Changing a minibinder against methylmalonyl-CoA epimerase

A proline, its rigid ring set between a histidine and a lysine, marks a binding site on methylmalonyl-CoA epimerase from Actinomycetes. Against this site lies a three-helix minibinder of 74 residues. Every structure and binding effect described here is a model's prediction, plausible perhaps, but never measured.

Target sequence: MAENSPVEPAADYVTDIGLRRIDHVGIAVADLDAAIDFYQRTFGMRCVHTETNTEQGVHEAMLAVGPTAEGGCVQLLAPLTPESTIARFLDRNGPGVQQVAYTVADIDAACAALRERGVRLLYDTPKRGTAGSRINFVHPKDAGGVLVELVEPATGGH

Starting binder: MKEEIERSYARLEELKAAGDKKGRQELLTYVDGLLKEVKKARAEGDDSEEMREYLESKEDDLGDIMALLFAMQQ

In silico complex, binder last:
């Protein structure tokens, strides 16, 4: 009779980078409103936030996967202008997964551990993100060809 | 094409420090133009396997630069 055993990480990997969960998956779409409607009608997700960034030419929506955003989100990313990075992503790839973001417990420690393994980070120090979070990104070449974001949530909000 | 990619990474490093939206858009347009050149070469070439692998690798490199430009939008 086979027993279920937890999978142990390989001894040579830094297992204490502190990943907690998938924070969101970013998906590039051509039409934000149509995509919101599609995800809500097809999968029962709920749009919990929208944001327009005219300086960067991007309009986005966060769709909760579960009953709360704690289950992670789908981040729909749509171009506002043909010059935006999302428009260029769509031209090259069509609609699809643009990034995966992981929540980390301590982004400074996580980045230091990744650098020790030869993994390149975009920023030398984390940048301010949404809701007081801190963020960084892994070069796609060092993340298997996918843009990876690391998110340290703000602690102890008031 | 190698030289153009190296210059693009050098420019990207400058843009990380400066927060220059216009410069980021100019680099994105430049890199997109290089991508179109690579795709045209792949479509038109009577290519050896080595040339096809080279062009695919350059297309991937240019795509990585575009992803990093997106990341700088936060």
């Amino acid at each position: 009779m086979a027993e279920n055993s937890p999978v142990e990480p390989a001894a040579d990997y830094v297992t204490d980078i502190g990943l907690r969960r998938i924070d969101h998956v970013g998906i590039a779409v051509a039409d934000l409103d149509a995509a919101i409607d599609f995800y809500q009608r097809t999968f029962g997700m709920r749009c919990v936030h929208t944001e327009t960034n005219t300086e960067q030419g991007v309009h986005e929506a966060m769709l909760a996967v579960g009953p709360t955003a704690e289950g992670g989100c789908v981040q729909l990313l749509a171009p506002l202008t043909p010059e935006s990075t999302i428009a260029r992503f769509l031209d090259r790839n069509g609609p699809g997964v643009q990034q995966v973001a992981y929540t980390v417990a301590d982004i400074d420690a996580a980045c230091a551990a990744l650098r020790e393994r030869g993994v390149r980070l975009l920023y030398d120090t984390p940048k301010r993100g949404t809701a007081g979070s801190r963020i960084n990104f892994v070069h796609p070449k060092d993340a298997g060809g996918v843009l990876v974001e690391l998110v340290e949530p703000a602690t102890g909000g008031h | 094409m190698k030289e153009e990619i190296e210059r693009s990474y050098a420019r990207l490093e400058e843009l990380k420090a400066a927060g220059d939206k216009k410069g980021r858009q100019e680099l994105l347009t430049y890199v997109d133009g290089l991508l179109k050149e690579v795709k045209k070469a792949r479509a038109e070439g009577d290519d050896s396997e080595e040339m096809r692998e080279y062009l695919e690798s350059k297309e991937d490199d240019l795509g990585d630069i575009m992803a990093l430009l997106f990341a700088m939008q936060q």

The binder's third helix supplies most of the starting contacts, with others coming from the first two. Each mutant is made from the working design, meaning the best binder so far, and is compared with it.

The first mutant combines R24Q and D64E. Binder Arg24, on helix 2, has no lasting contact, while Asp64, on helix 3, rests on target Pro140 and forms a salt bridge with Lys141. The pair is predicted to be helpful, and both changes are kept. Glu64 bridges to target Arg120, lies along His139, Pro140 and Lys141, and hydrogen-bonds to the Lys141 backbone. Binder Gln24 finds no steady partner, so glutamate's extra reach is the likelier explanation, though it is not tested alone.

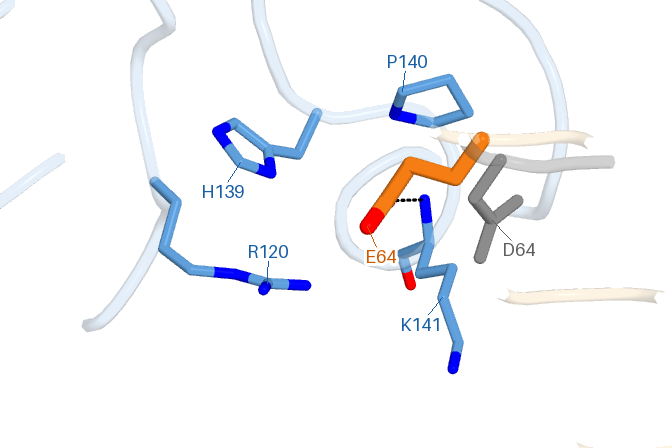
D64E is shown with the old side chain gray, the new one orange, and target Arg120, His139, Pro140 and Lys141 blue. These views use one predicted model apiece and draw its polar contacts as dashes; the discussion ignores those that don't recur across predictions.

Next come K16L and Q74E. Binder Lys16, on helix 1, touches target Leu122 and hydrogen-bonds to its backbone, and the binder's terminal Gln74 leans on target Phe137. This mutant underperforms in silico and is dropped. Leu16 touches target Leu122 and Tyr123 but cannot make the hydrogen bond. Glu74 gains one to target Gln99 but sits near Glu149. The lost bond or repulsion between the two acids could be responsible.

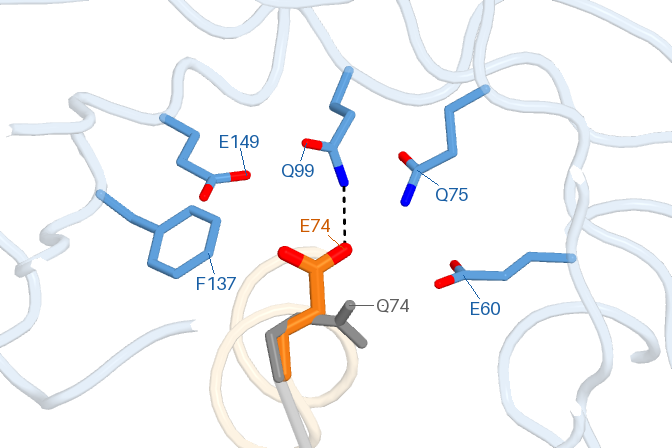
Q74E is shown with target Gln99, Phe137 and Glu149.

K16M and E64M replace the binder side chains that hydrogen-bond to the target backbone at Leu122 and Lys141. The combination is predicted to be very harmful and is discarded. Met16 still touches target Leu122, and Met64 touches Pro140 and Lys141, but both hydrogen bonds and the bridge to Arg120 vanish. Methionine offers length without charge, which probably compensates poorly.

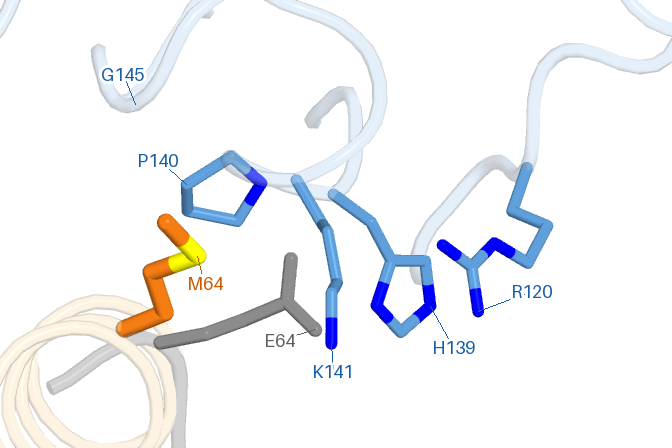
E64M is shown with target Arg120, His139, Pro140 and Lys141.

K21D and E59V alter binder Lys21, which lies against target Glu55, and binder Glu59, which only grazes target Arg92. They are predicted to be harmless but bring no gain, so neither is kept. Asp21 puts a like charge beside target Glu55, and Val59 remains just within reach of Arg92. Water may screen the repulsion at this edge of the site.

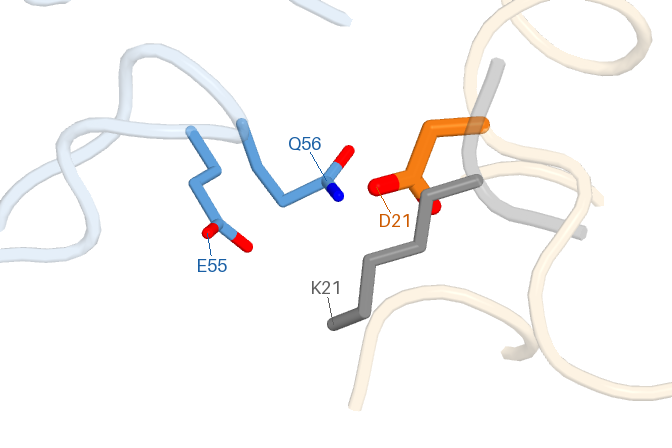
K21D is shown beside target Glu55 and Gln56.

F70L and Q73L fall near the end of helix 3. Binder Phe70 nestles among target Leu77, Thr85, Ile86, Gln98 and Leu147, and binder Gln73 hydrogen-bonds to target Gln56. The mutant underperforms badly in silico and is set aside. Leu70 reaches only target Thr85 and Phe89, Leu73 moves onto Thr85, and the binder shifts, losing helix 2 contacts. An underfilled pocket and a missing hydrogen bond may both contribute.

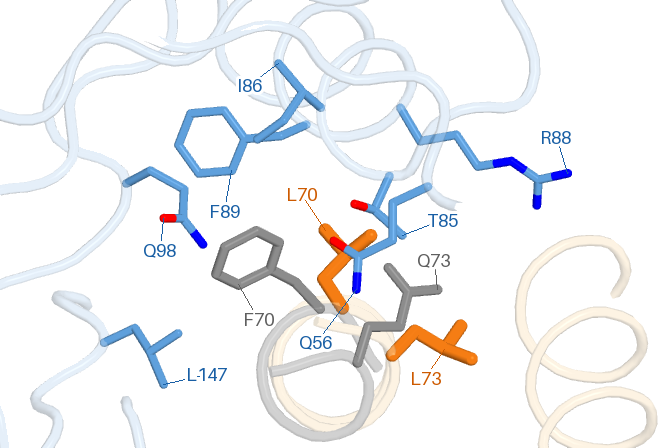
F70L and Q73L are shown with target Gln56, Thr85, Ile86 and Phe89.

D60E and E64F change two binder acids, Asp60 and Glu64, which pair with target Arg92 and Arg120 respectively. The predicted effect is neutral, and the working design stands. Glu60 holds no steady contact, while Phe64 lies on target Pro140, Lys141 and Gly145. Both salt bridges disappear at no net cost, perhaps because a broad ring against the proline can make up for polar contacts.

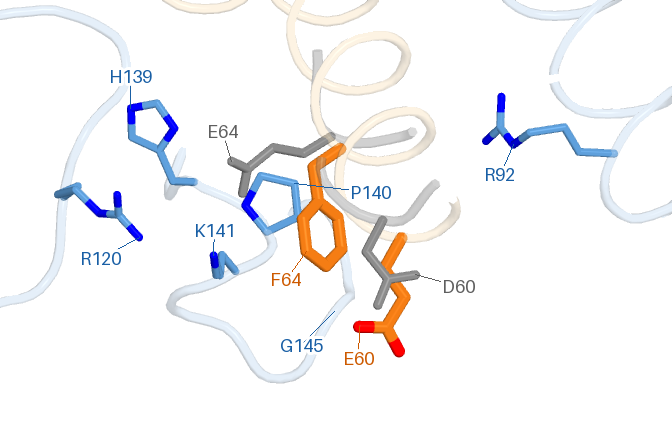
E64F and D60E are shown with target Arg92, Arg120, Pro140, Lys141 and Gly145.

L68Y and F70Y introduce two tyrosines. Binder Leu68 touches target Leu122, His139 and Pro140, and binder Phe70 occupies its largely nonpolar pocket. These changes are predicted to be strongly harmful and are not adopted. Tyr68 keeps the same neighbours, while Tyr70 hydrogen-bonds to target Gln99 but loses Leu77. Binder Gln25 also loses its bond to target Glu83. Burying a hydroxyl or crowding position 68 may cost more than the new bond returns.

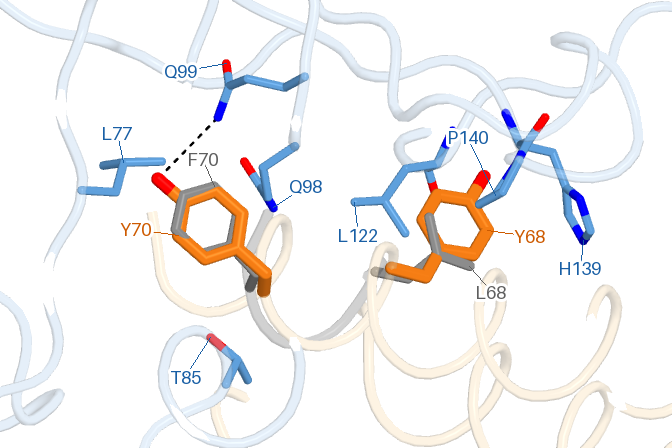
F70Y and L68Y are shown with target Leu77, Gln99, Leu122, His139 and Pro140.

D60A and M72I replace binder Asp60, the partner of target Arg92, and binder Met72, which rests on target Leu122. This mutant outperforms the working design in silico and takes its place. Ala60 touches target Lys141, and Ile72 keeps Leu122 while its own backbone hydrogen-bonds to target Lys127. Binder Gln25 and Met66 also settle against target Glu83 and Arg88 respectively. Alanine's preference for helices or isoleucine's more rigid shape could improve the fit.

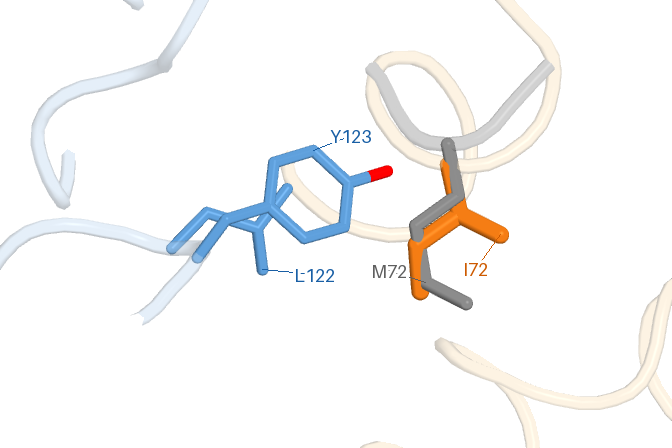
M72I is shown beside target Leu122 and Tyr123.

With Q25M and L69F, the changes fall on binder Gln25, which hydrogen-bonds to the backbone of target Glu83, and binder Leu69, which just brushes target Thr85. The pair is predicted to be very harmful and is rejected. The binder can no longer be placed reliably, so there are no new contacts to explain why. A lost bond and an oversized ring are both possibilities.

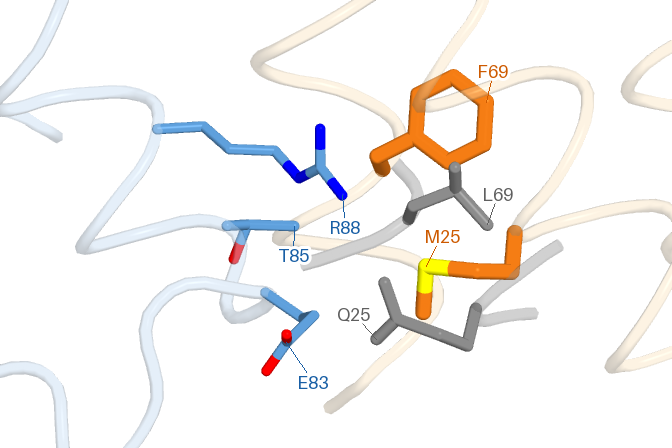
Q25M and L69F are shown with target Glu83, Thr85 and Arg88.

E64Q and F70L act on binder Glu64, bridged to target Arg120, and binder Phe70, whose ring reaches target Leu77 and Leu147. In silico the mutant underperforms, and it is left behind. Gln64 retains the bond to the target's Lys141 backbone but not the salt bridge. Leu70 picks up target Phe89 and loses both leucines, suggesting that it is too small to span the pocket. Either loss could matter.

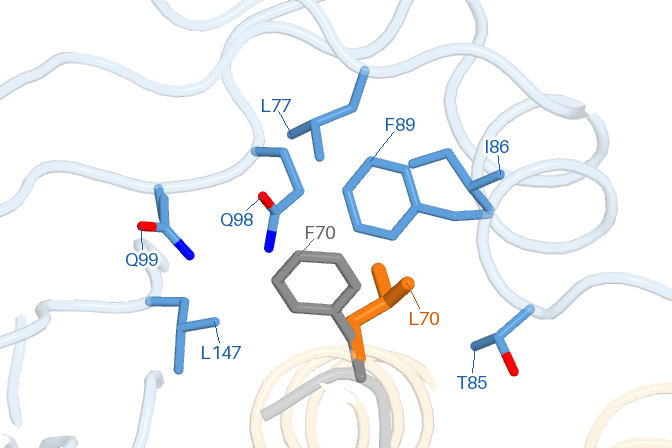
F70L is shown among target Leu77, Thr85, Ile86, Phe89, Gln98 and Leu147.

D61E lengthens binder Asp61, which pairs with target Lys141, and F70V shrinks the binder's pocket residue. Together they are predicted to be harmful, so neither stays. Glu61 preserves its salt bridge, whereas Val70 touches only target Thr85 and Gln98. The lost hydrophobic contacts with Leu77, Ile86 and Leu147 are the more likely cause.

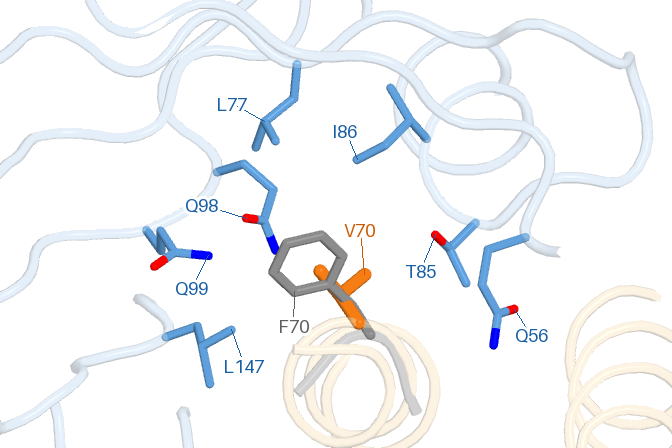
F70V is shown among target Leu77, Thr85, Ile86, Gln98 and Leu147.

L35V and A67L change binder Leu35, which meets target Arg92, and binder Ala67, which meets target Leu147. The mutant performs about the same in silico and is not carried forward. Leu67 adds target Phe89, Gln98 and Pro140, but Val35 falls out of contact and binder Glu64 loses target His139. The gains and losses may cancel.

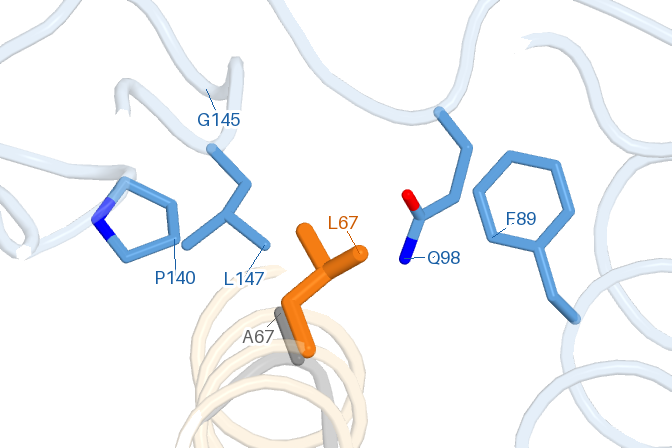
A67L is shown with target Phe89, Gln98, Pro140 and Leu147.

K16R and E64D both conserve charge. Binder Lys16 now touches target Leu122 and Tyr123, and binder Glu64 spans target Arg120 and the stretch from His139 to Lys141. The prediction is that they are harmful, and both are dropped. Arg16 keeps its contacts and adds a salt bridge to target Asp124. Asp64 pairs with target Lys141 but gives up Arg120, His139 and the backbone bond. As in the first mutant, aspartate seems too short, although the arginine may share the blame.

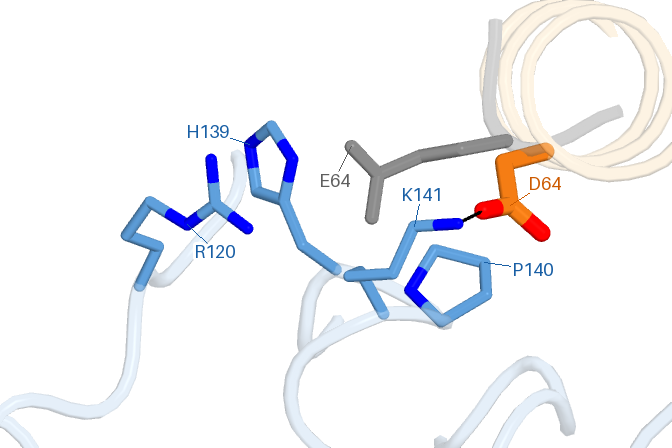
E64D is shown with target Arg120, His139, Pro140 and Lys141.

K21I and G63L replace binder Lys21 and Gly63, which at this stage only skim target Glu55 and Arg92 respectively. The pair is predicted to be helpful and enters the working design. Ile21 lies against target Glu55 and Gln56, Leu63 lies against Arg92, and binder Gln24 gains a hydrogen bond to target Gln56. Long polar side chains have carbon stems that nonpolar groups can cover, which may explain the gain. Replacing glycine may also steady helix 3.

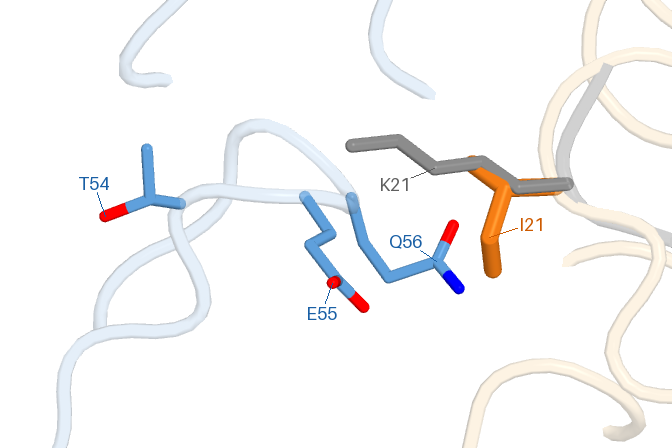
K21I is shown beside target Thr54, Glu55 and Gln56.

E64D and Q73R alter binder Glu64, the partner of target Arg120, and binder Gln73, which rests on and hydrogen-bonds to target Gln56. This mutant underperforms by a wide margin in silico and is discarded. Asp64 bonds to target His139 and the Lys141 backbone but misses Arg120, and Arg73 holds Gln56 only through its own backbone. The binder shifts, breaking the hydrogen bonds made by its Lys16 and Gln24, so the cost is probably spread across the interface.

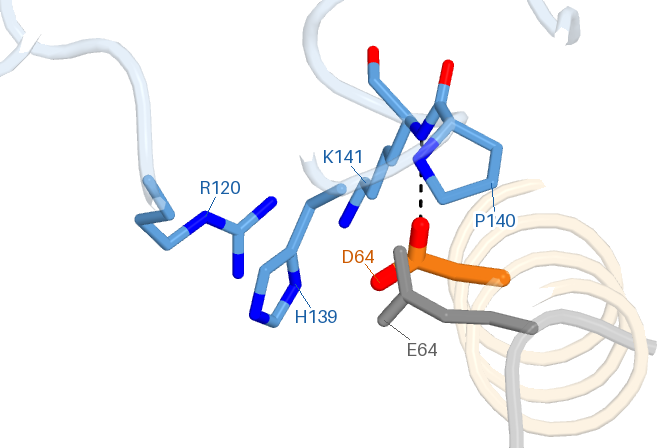
E64D is shown near target Arg120, His139, Pro140 and Lys141.

E64L and F70L put leucine in place of binder Glu64, beside target Pro140, and binder Phe70, in the pocket lined by target Leu77. They are predicted to be severely harmful and are not kept. No trustworthy bound arrangement emerges, so contacts cannot explain the result. F70L costs less alongside E64Q in an earlier working design, hinting that leucine suits position 64 less well than glutamine does.

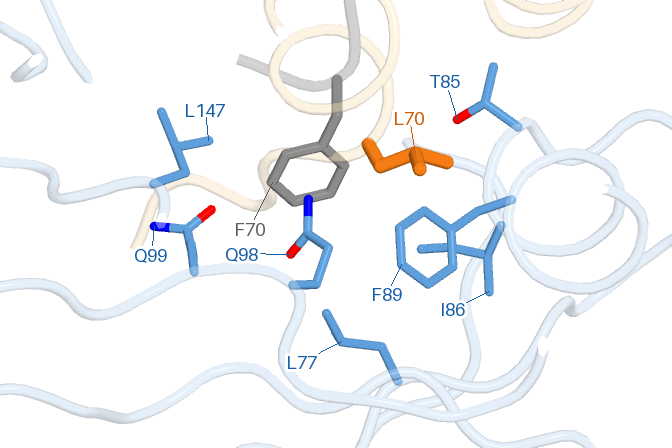
F70L is shown with target Leu77, Thr85, Ile86, Phe89, Gln98 and Leu147.

The best design overall carries K21I, R24Q, D60A, G63L, D64E and M72I. It far outperforms the starting binder in silico, and its interface is predicted with confidence.

Final binder: MKEEIERSYARLEELKAAGDIKGQQELLTYVDGLLKEVKKARAEGDDSEEMREYLESKEADLLEIMALLFAIQQ

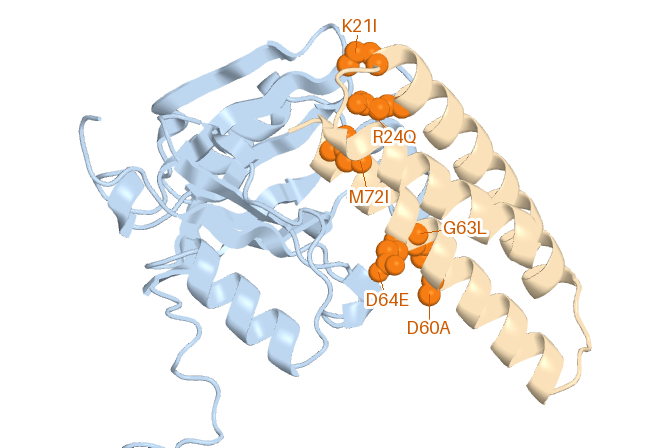
The final complex is shown with the target pale blue, the binder pale orange, and side chains that differ from the start as orange spheres.

The predictions favor a binder anchored by positions 70 and 64 of helix 3, although paired changes leave each residue's share uncertain. At 70 they favor phenylalanine, reaching target Leu77, Ile86 and Leu147; every mutant with leucine, valine or tyrosine there underperforms. At 64 they favor glutamate, long enough to join target Arg120 to the Lys141 backbone. Phenylalanine appears tolerable there, while aspartate, glutamine, methionine and leucine all occur in poorer designs.

Around these anchors, the predictions favor keeping the binder's hydrogen-bonding Lys16, Gln25 and Gln73, facing target Leu122, Glu83 and Gln56 respectively. They also favor nonpolar binder residues: isoleucine at 21 and 72, alanine at 60 and leucine at 63. A salt bridge to target Arg92 appears dispensable. Aromatic rings at binder positions 68 and 69, and an acid near target Glu149, occur only in mutants that underperform, so the predictions suggest avoiding them, along with changes that shift the binder off its existing contacts.